# Fitting a minibinder to a BolA-like protein

An arginine projected from a helix of the target, a BolA-like protein from leotiomyceta, offering a partner both a charged tip and a long, partly oily stem. Beside that helix ran a strand with backbone groups available for hydrogen bonding.

Target sequence: MWKQETFYIQKSHENADHHKPDYLNDAESAIWDKLVTAFSPTELMVQDISGGCGSMYGIEIASEKFRGAGMLKQQRMVNAVLSGEMKSWHGVQLRTRTPE

Starting minibinder, 91 residues long: DEELKRMIENMEIVKEELKDAGNVQVSSGNGVLFAQISREVKSPEELDKALEKFEKNLKALKEKGFVIEEIPPMRLKDNILYQLVLLRRKQ

Modelled complex:
């Protein structure tokens, strides 16, 4: 059974248009770049939540490209971009939103 | 008593609407209904269809007078998709 709780490392959301966080590992960095390329997000968080094993990720993303799409459609948009990567993951937690 | 009866009725409406999306559990607290759906998805294509189906289910609930309070993050683990939604009924 999948756990309901999300383990968070003390990372702040970063404005992706400002700069890429220097605390990302190589795998997190690759995911970050792909999401920035696809969505030009105003807020983005990417975190390996498997203790560094690269098998589970937490992602939070806000983008103007989501405006007008319901939240589940936004999730479908992100999943389409990450579908290749997600095949190798044991899990993902994904939150999307439109910027205020 | 009347408030409890209304809450039970709303829980049944939500269960009925979501029953074709997967295994459904509905609970309530503080005037909010919590629905959790779980289902197996074995491919990106199945995941996409499951999200589309859930979107349609939530639209149908909104037409029945529910307000979506929150959709917690999508969770996928070991080919099981877990979706949670927090709802209340408009008065």
């Amino acid at each position: 059974m999948w756990k309901q709780e999300t383990f968070y490392i003390q990372k702040s959301h970063e404005n992706a248009d400002h700069h890429k966080p220097d605390y990302l590992n190589d795998a997190e960095s690759a995911i970050w770049d792909k999401l920035v390329t696809a969505f030009s997000p105003t807020e983005l968080m990417v975190q390996d939540i498997s203790g560094g094993c690269g098998s589970m990720y937490g992602i939070e993303i806000a983008s103007e490209k989501f405006r007008g799409a319901g939240m589940l459609k936004q999730q479908r948009m992100v999943n389409a971009v990450l579908s290749g990567e997600m095949k190798s993951w044991h899990g993902v937690q994904l939150r999307t939103r439109t910027p205020e | 008593d009347e408030e409890l009866k209304r809450m039970i009725e709303n829980m049944e409406i939500v269960k009925e609407e979501l029953k074709d999306a997967g295994n459904v559990q509905v609970s309530s607290g503080n005037g909010v209904l919590f629905a959790q759906i779980s289902r197996e998805v074995k491919s990106p294509e199945e995941l996409d269809k499951a999200l589309e189906k859930f979107e349609k289910n939530l639209k149908a609930l909104k037409e029945k007078g529910f307000v979506i309070e929150e959709i917690p993050p999508m969770r996928l683990k070991d080919n099981i998709l877990y979706q949670l939604v927090l709802l209340r009924r408009k008065q």

The binder's second helix lay against the target helix carrying that arginine, R76, while its fourth strand and the adjoining loop paired with the target backbone from H90 to L94. A script chose replacements, building each candidate on the current lead. Every structure and ranking here was predicted from a modeled interface, and none was measured.

## 1. I71→M/D78→S

The first candidate, I71→M/D78→S, ranked far lower than the starting design. Binder I71 had rested against target M71 and L72, while binder D78 shared a backbone hydrogen bond with target H90. The candidate could not be placed reliably on the target. A floppier side chain at 71 or an altered loop at 78 could have been responsible.

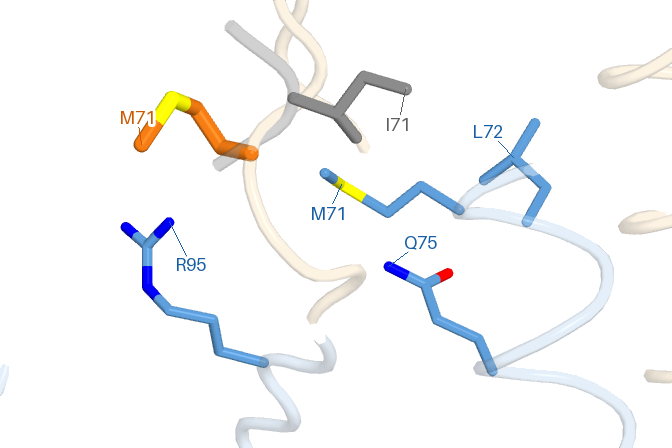
I71→M laid onto the earlier design's pose, with the old side chain gray, the new one orange, and target M71, L72, Q75 and R95 blue. Dashes in these pictures mark polar contacts in a single prediction; only those that persist from model to model count as bonds in the text.

## 2. F54→H/L76→Q

With F54→H/L76→Q, the design ranked lower. Binder F54 had touched target L72, and binder L76 had met target V92 through both packing and a backbone hydrogen bond. Both replacements put polar groups where hydrophobic contacts had been, which may explain why no dependable binding arrangement emerged.

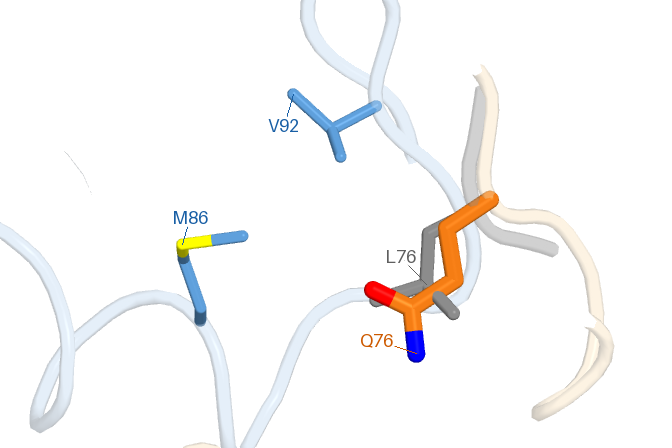
L76→Q beside target M86 and V92.

## 3. L76→Q

On its own, L76→Q ranked far lower than the current lead, again with its placement uncertain. Glutamine can make the same backbone hydrogen bond as leucine, so the likely problem was its polar side chain beside target V92. Why the drop was milder alongside F54→H remained unclear.

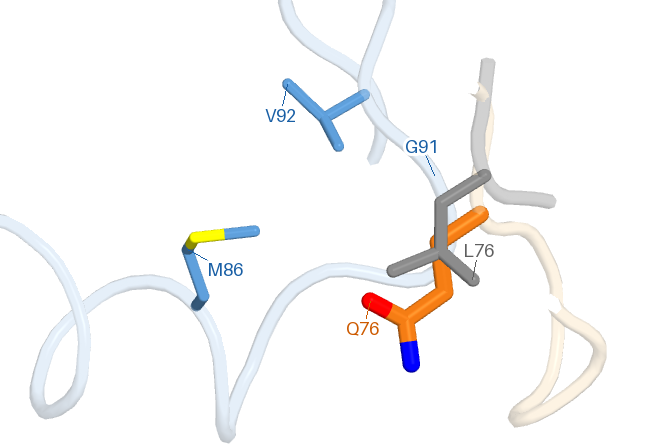
L76→Q with target M86, G91 and V92.

## 4. D48→Q/P73→Y

The pair D48→Q/P73→Y ranked far lower. Binder D48 had formed a salt bridge with target R76, and binder P73 had leaned on target R95. Glutamine removed the charge, while tyrosine put a bulky ring in place of a loop-stiffening proline. Either could have contributed, and the modeled complex was too uncertain to say more.

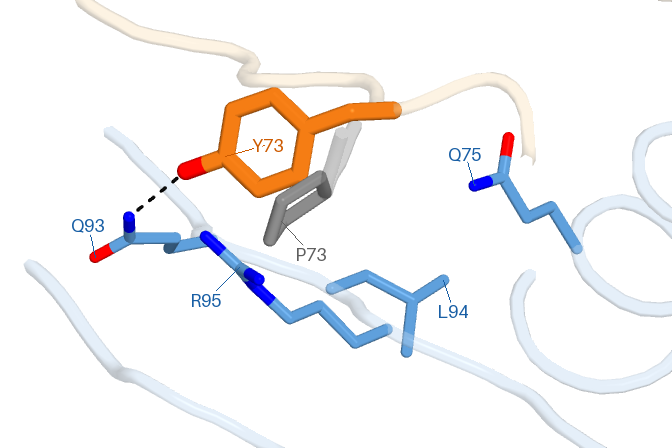
P73→Y near target Q75, Q93, L94 and R95.

## 5. Y82→A

Y82→A ranked lower. Binder Y82, in the fifth strand, had made no consistent contact with the target, yet the alanine version lacked a convincing position on it. The contacts did not explain this, though the large ring may have supported the binder's own fold.

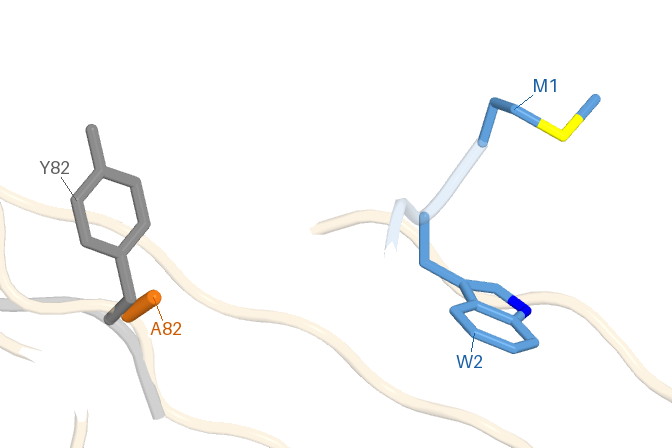
Y82→A with target M1 and W2.

## 6. E52→P

The candidate carrying E52→P ranked far lower. Binder E52 had lain against target R76 from within the second helix. Proline lacks the backbone hydrogen that a helix relies on, so it probably distorted this part of the binding face. No trustworthy complex was predicted.

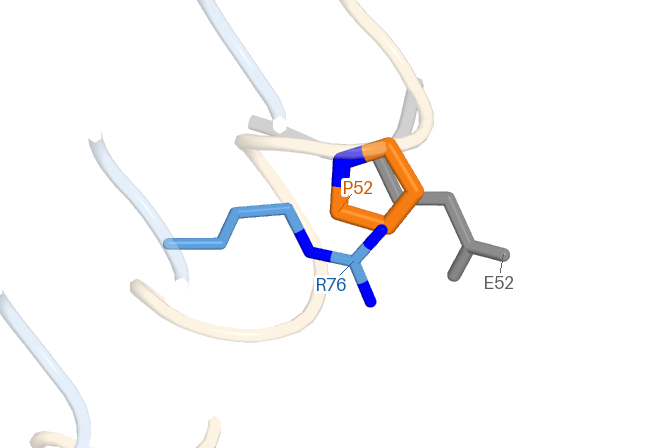
E52→P laid onto the earlier design's pose, next to target R76.

## 7. K77→I

K77→I ranked higher and became the current lead. In the fourth strand, binder K77 had only grazed target M56, H90 and G91, and isoleucine still just brushed H90 and G91. No new contact accounted for the gain. Isoleucine's branched side chain favors strand geometry, so it may have steadied the segment that paired with the target.

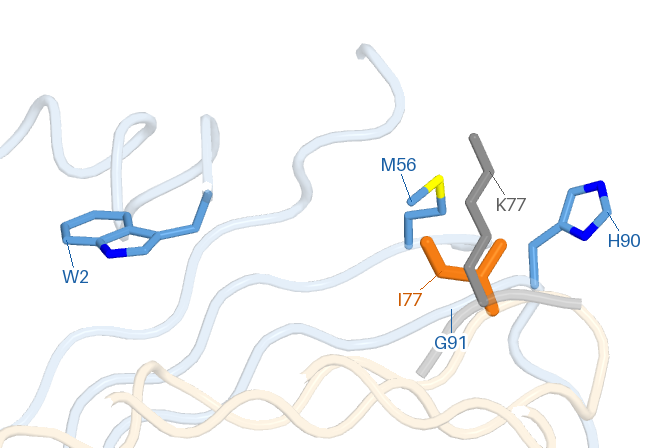
K77→I among target W2, M56, H90 and G91.

## 8. S27→G/Q83→N

Against the new lead, S27→G/Q83→N ranked lower. Binder position 27 had no lasting target contact in either form. Binder Q83 had skimmed target L72, and asparagine skimmed Q75 as well, but binder L51 lost its packing against target Q75. Glycine and asparagine both tend to suit strands poorly, so either might have loosened the binder's sheet.

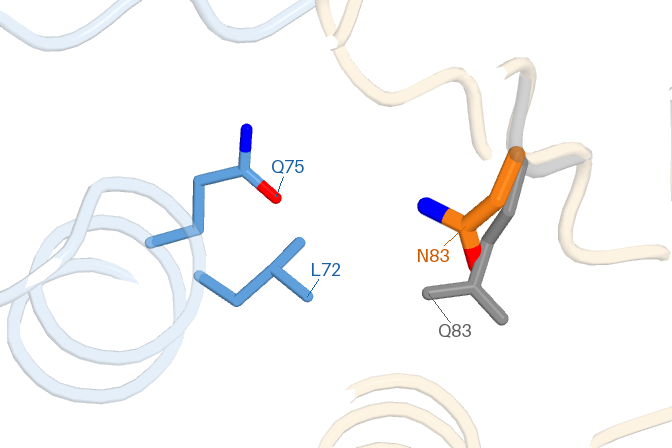
Q83→N near target L72 and Q75.

## 9. D48→N

The single replacement D48→N ranked lower. Asparagine still lay against target R76 and formed a hydrogen bond with it, but the salt bridge was gone. Because aspartate and asparagine are nearly the same shape, this comparison suggested that the negative charge itself mattered opposite the arginine.

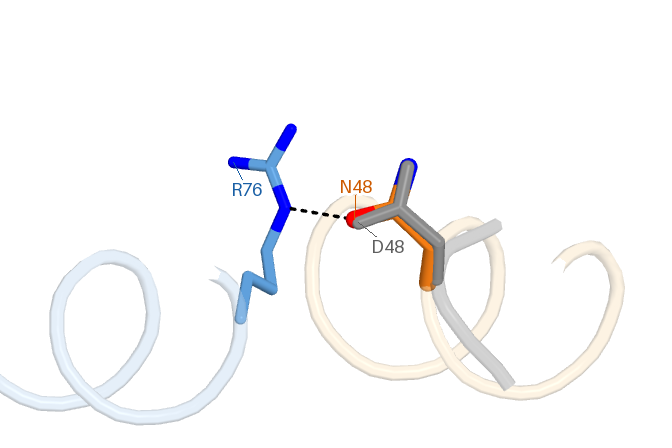
D48→N facing target R76.

## 10. F34→H/F54→L

Together, F34→H/F54→L ranked higher, and both were carried forward. In the binder's second strand, histidine gave up the contact that F34 had made with target W2. Leucine at 54 kept the contact with target L72, while binder E55 gained packing against target K73 and binder Q83 against target L72. The smaller leucine may have let its neighbors settle closer, although neither replacement was tested alone.

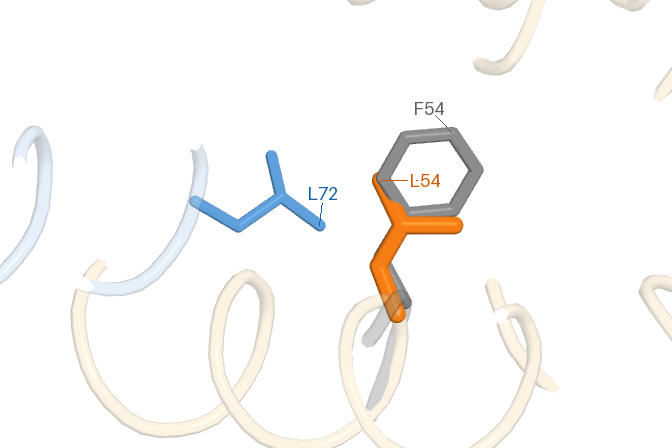
F54→L beside target L72.

## 11. P44→F

P44→F ranked higher and took over as the current lead. In the binder's second helix, proline had touched target S83 and K87, whereas phenylalanine lay across N79, A80 and S83. Its broad ring probably covered this patch of small and polar side chains more fully. The gain came even though binder R75 lost its hydrogen bond to target Q93.

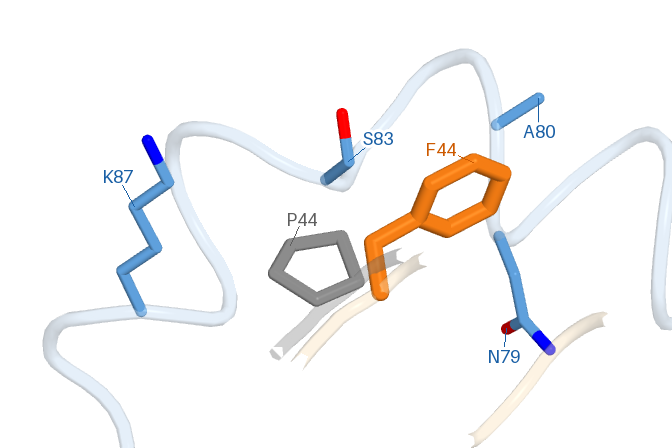
P44→F with target N79, A80, S83 and K87.

## 12. L51→Y/Y82→K

The combination L51→Y/Y82→K ranked far lower. Tyrosine at binder position 51 kept leucine's contact with target R76, reached L72 and hydrogen bonded to Q75. Binder position 82 still had no steady target partner. Elsewhere, binder I77 gained target M56, and binder P73 lost target Q93. These contacts did not explain so large a fall. Crowding between the helices or a weakened binder fold were both possible.

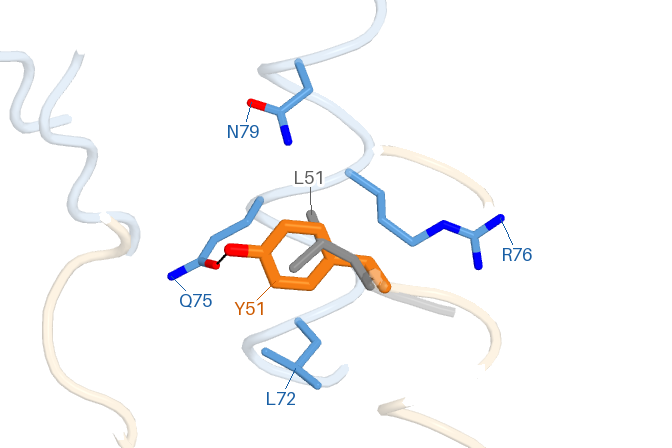
L51→Y amid target L72, Q75, R76 and N79.

## 13. E55→Q/M74→R

E55→Q/M74→R ranked far lower. Binder E55 had touched target L72 and K73 and formed a salt bridge with R76. Binder M74 had nestled among target Q75, N79 and L94, bonding to the backbone of L94. The candidate, whose position on the target was unresolved, removed a complementary charge and put another charge into a probably sheltered spot. Either could have been costly.

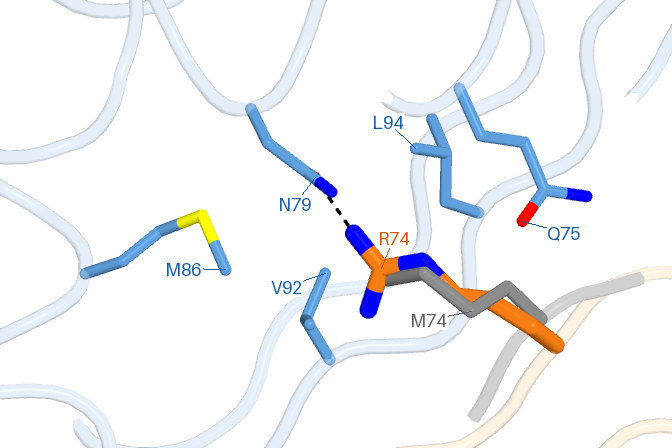
M74→R among target Q75, N79, M86, V92 and L94.

## 14. F44→K

With F44→K, the candidate ranked far lower. Lysine retained target S83 but let go of N79 and A80. New packing of binder L51 against target Q75 and binder I77 against target M56 did not compensate. A flexible, charged chain seemed a poor substitute for the flat ring.

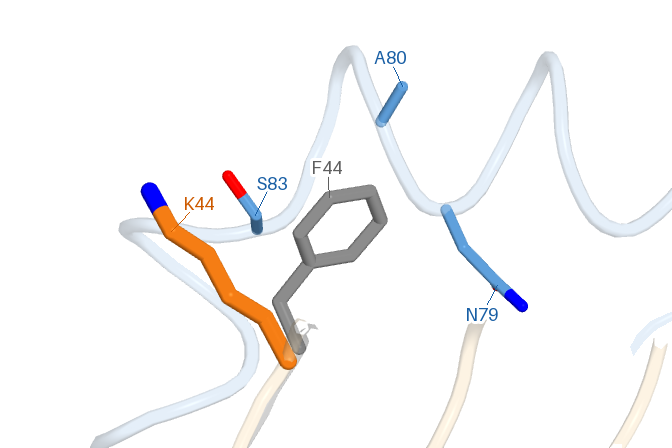
F44→K opposite target N79, A80 and S83.

## 15. L47→R

The replacement L47→R ranked far lower. Binder L47, in the second helix, had sat against target N79. Arginine hydrogen bonded to that residue and reached target M86, while binder M74 lost touch with target Q75. Partly burying a charge probably cost more than the new hydrogen bond returned.

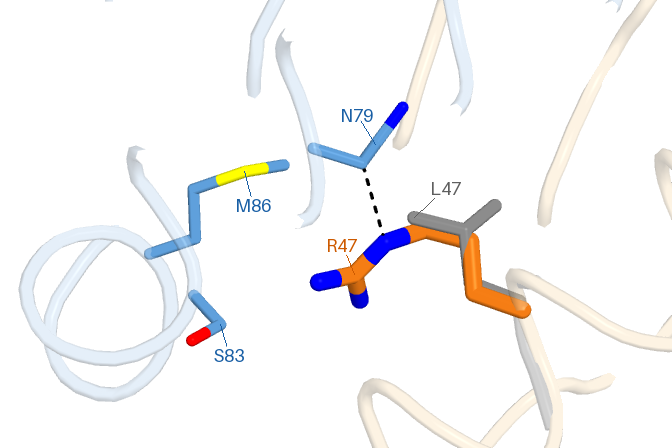
L47→R near target N79, S83 and M86.

## 16. F44→S/Q83→F

F44→S/Q83→F ranked far lower than the current lead. Serine, like lysine before it, kept only target S83. Phenylalanine at binder position 83 turned a glancing contact with target L72 into full packing, but binder L54 lost L72 and binder M74 lost target Q75. Removing the ring at 44 was a plausible cause, though the new ring at 83 may also have displaced its neighbors.

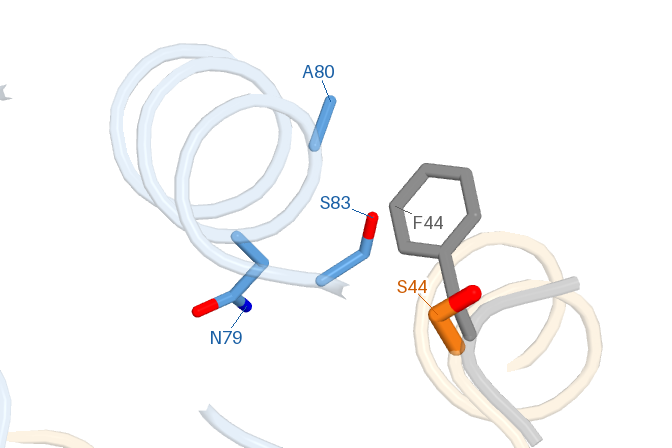
F44→S with target N79, A80 and S83.

## 17. P72→G/L84→A

The candidate with P72→G/L84→A ranked higher and became the current lead. Binder P72, in a loop, had lightly touched target Q75, and glycine also brushed target W2 and M71. In the fifth strand, A84 settled against target W2, where L84 had made no steady contact. Binder L51 also regained target Q75. Smaller side chains and a freer loop may have allowed a closer fit, but the credit belonged to the pair.

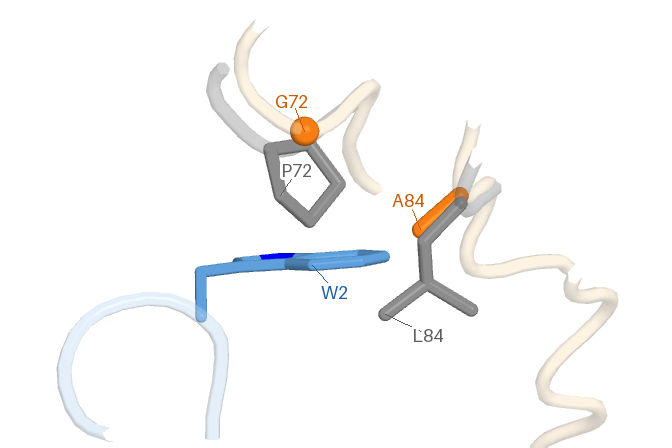
P72→G/L84→A with target W2.

## 18. L76→I

L76→I ranked about level with the current lead and was not kept. Isoleucine preserved both the packing against target V92 and the backbone hydrogen bond to it. Set beside the glutamine result, this suggested that hydrophobic character mattered more at binder position 76 than exact branching.

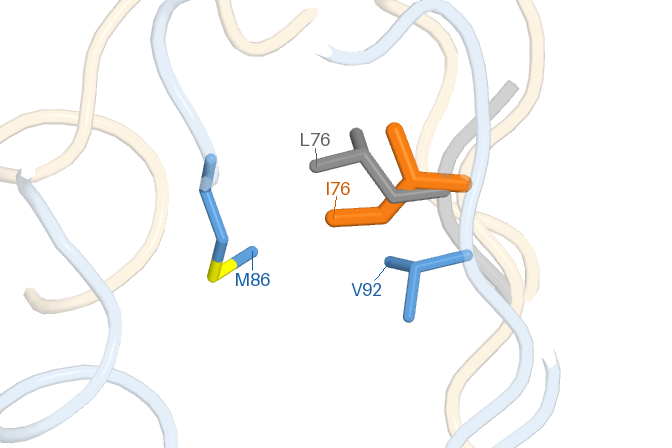
L76→I beside target M86 and V92.

## The final design

Candidate 17 was the best overall and ranked far higher than the start, with a confidently predicted interface. It carried F34→H/P44→F/F54→L/P72→G/K77→I/L84→A.

Final sequence: DEELKRMIENMEIVKEELKDAGNVQVSSGNGVLHAQISREVKSFEELDKALEKLEKNLKALKEKGFVIEEIGPMRLIDNILYQAVLLRRKQ

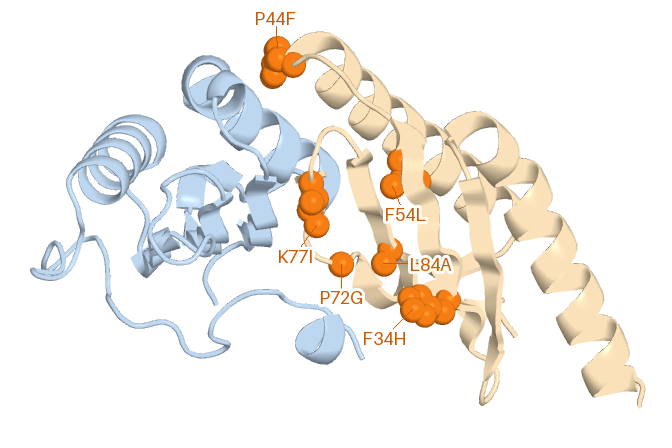
The whole final complex, with the target pale blue, the binder pale orange, and side chains that differ from the start as orange spheres.

## What this target wants from a binder

The predictions favored a binder that paired a strand with the target's sheet and laid a helix against its helix. Binder M74, L76 and D78 made backbone hydrogen bonds to target L94, V92 and H90, respectively. Hydrophobic side chains suited this stretch: methionine at 74, leucine or isoleucine at 76, and isoleucine at 77, which rested on target M56 in the final model.

Along the binder's helix, the predictions favored acidic residues facing target R76, with direct evidence for D48 and less certain evidence for E55. Around them, binder F44 spread an aromatic ring over target N79, A80 and S83, and leucines at 47, 51 and 54 lined the target helix from N79 back to L72. Binder I71 covered target M71 and L72. At the edge, binder H34, E70 and the small A84 met target W2 in the final model, though their individual worth was not isolated.

The rankings argued against proline at binder position 52, a neutral amide at 48, arginine at 47, glutamine at 76, and giving up the ring at 44 or the tyrosine at 82. Extra hydrogen bonds alone were a poor guide. Predicted binding fared best when oily surfaces stayed matched, the target's arginine kept its acidic partners, and the binder's residues suited the helix or strand they sat in.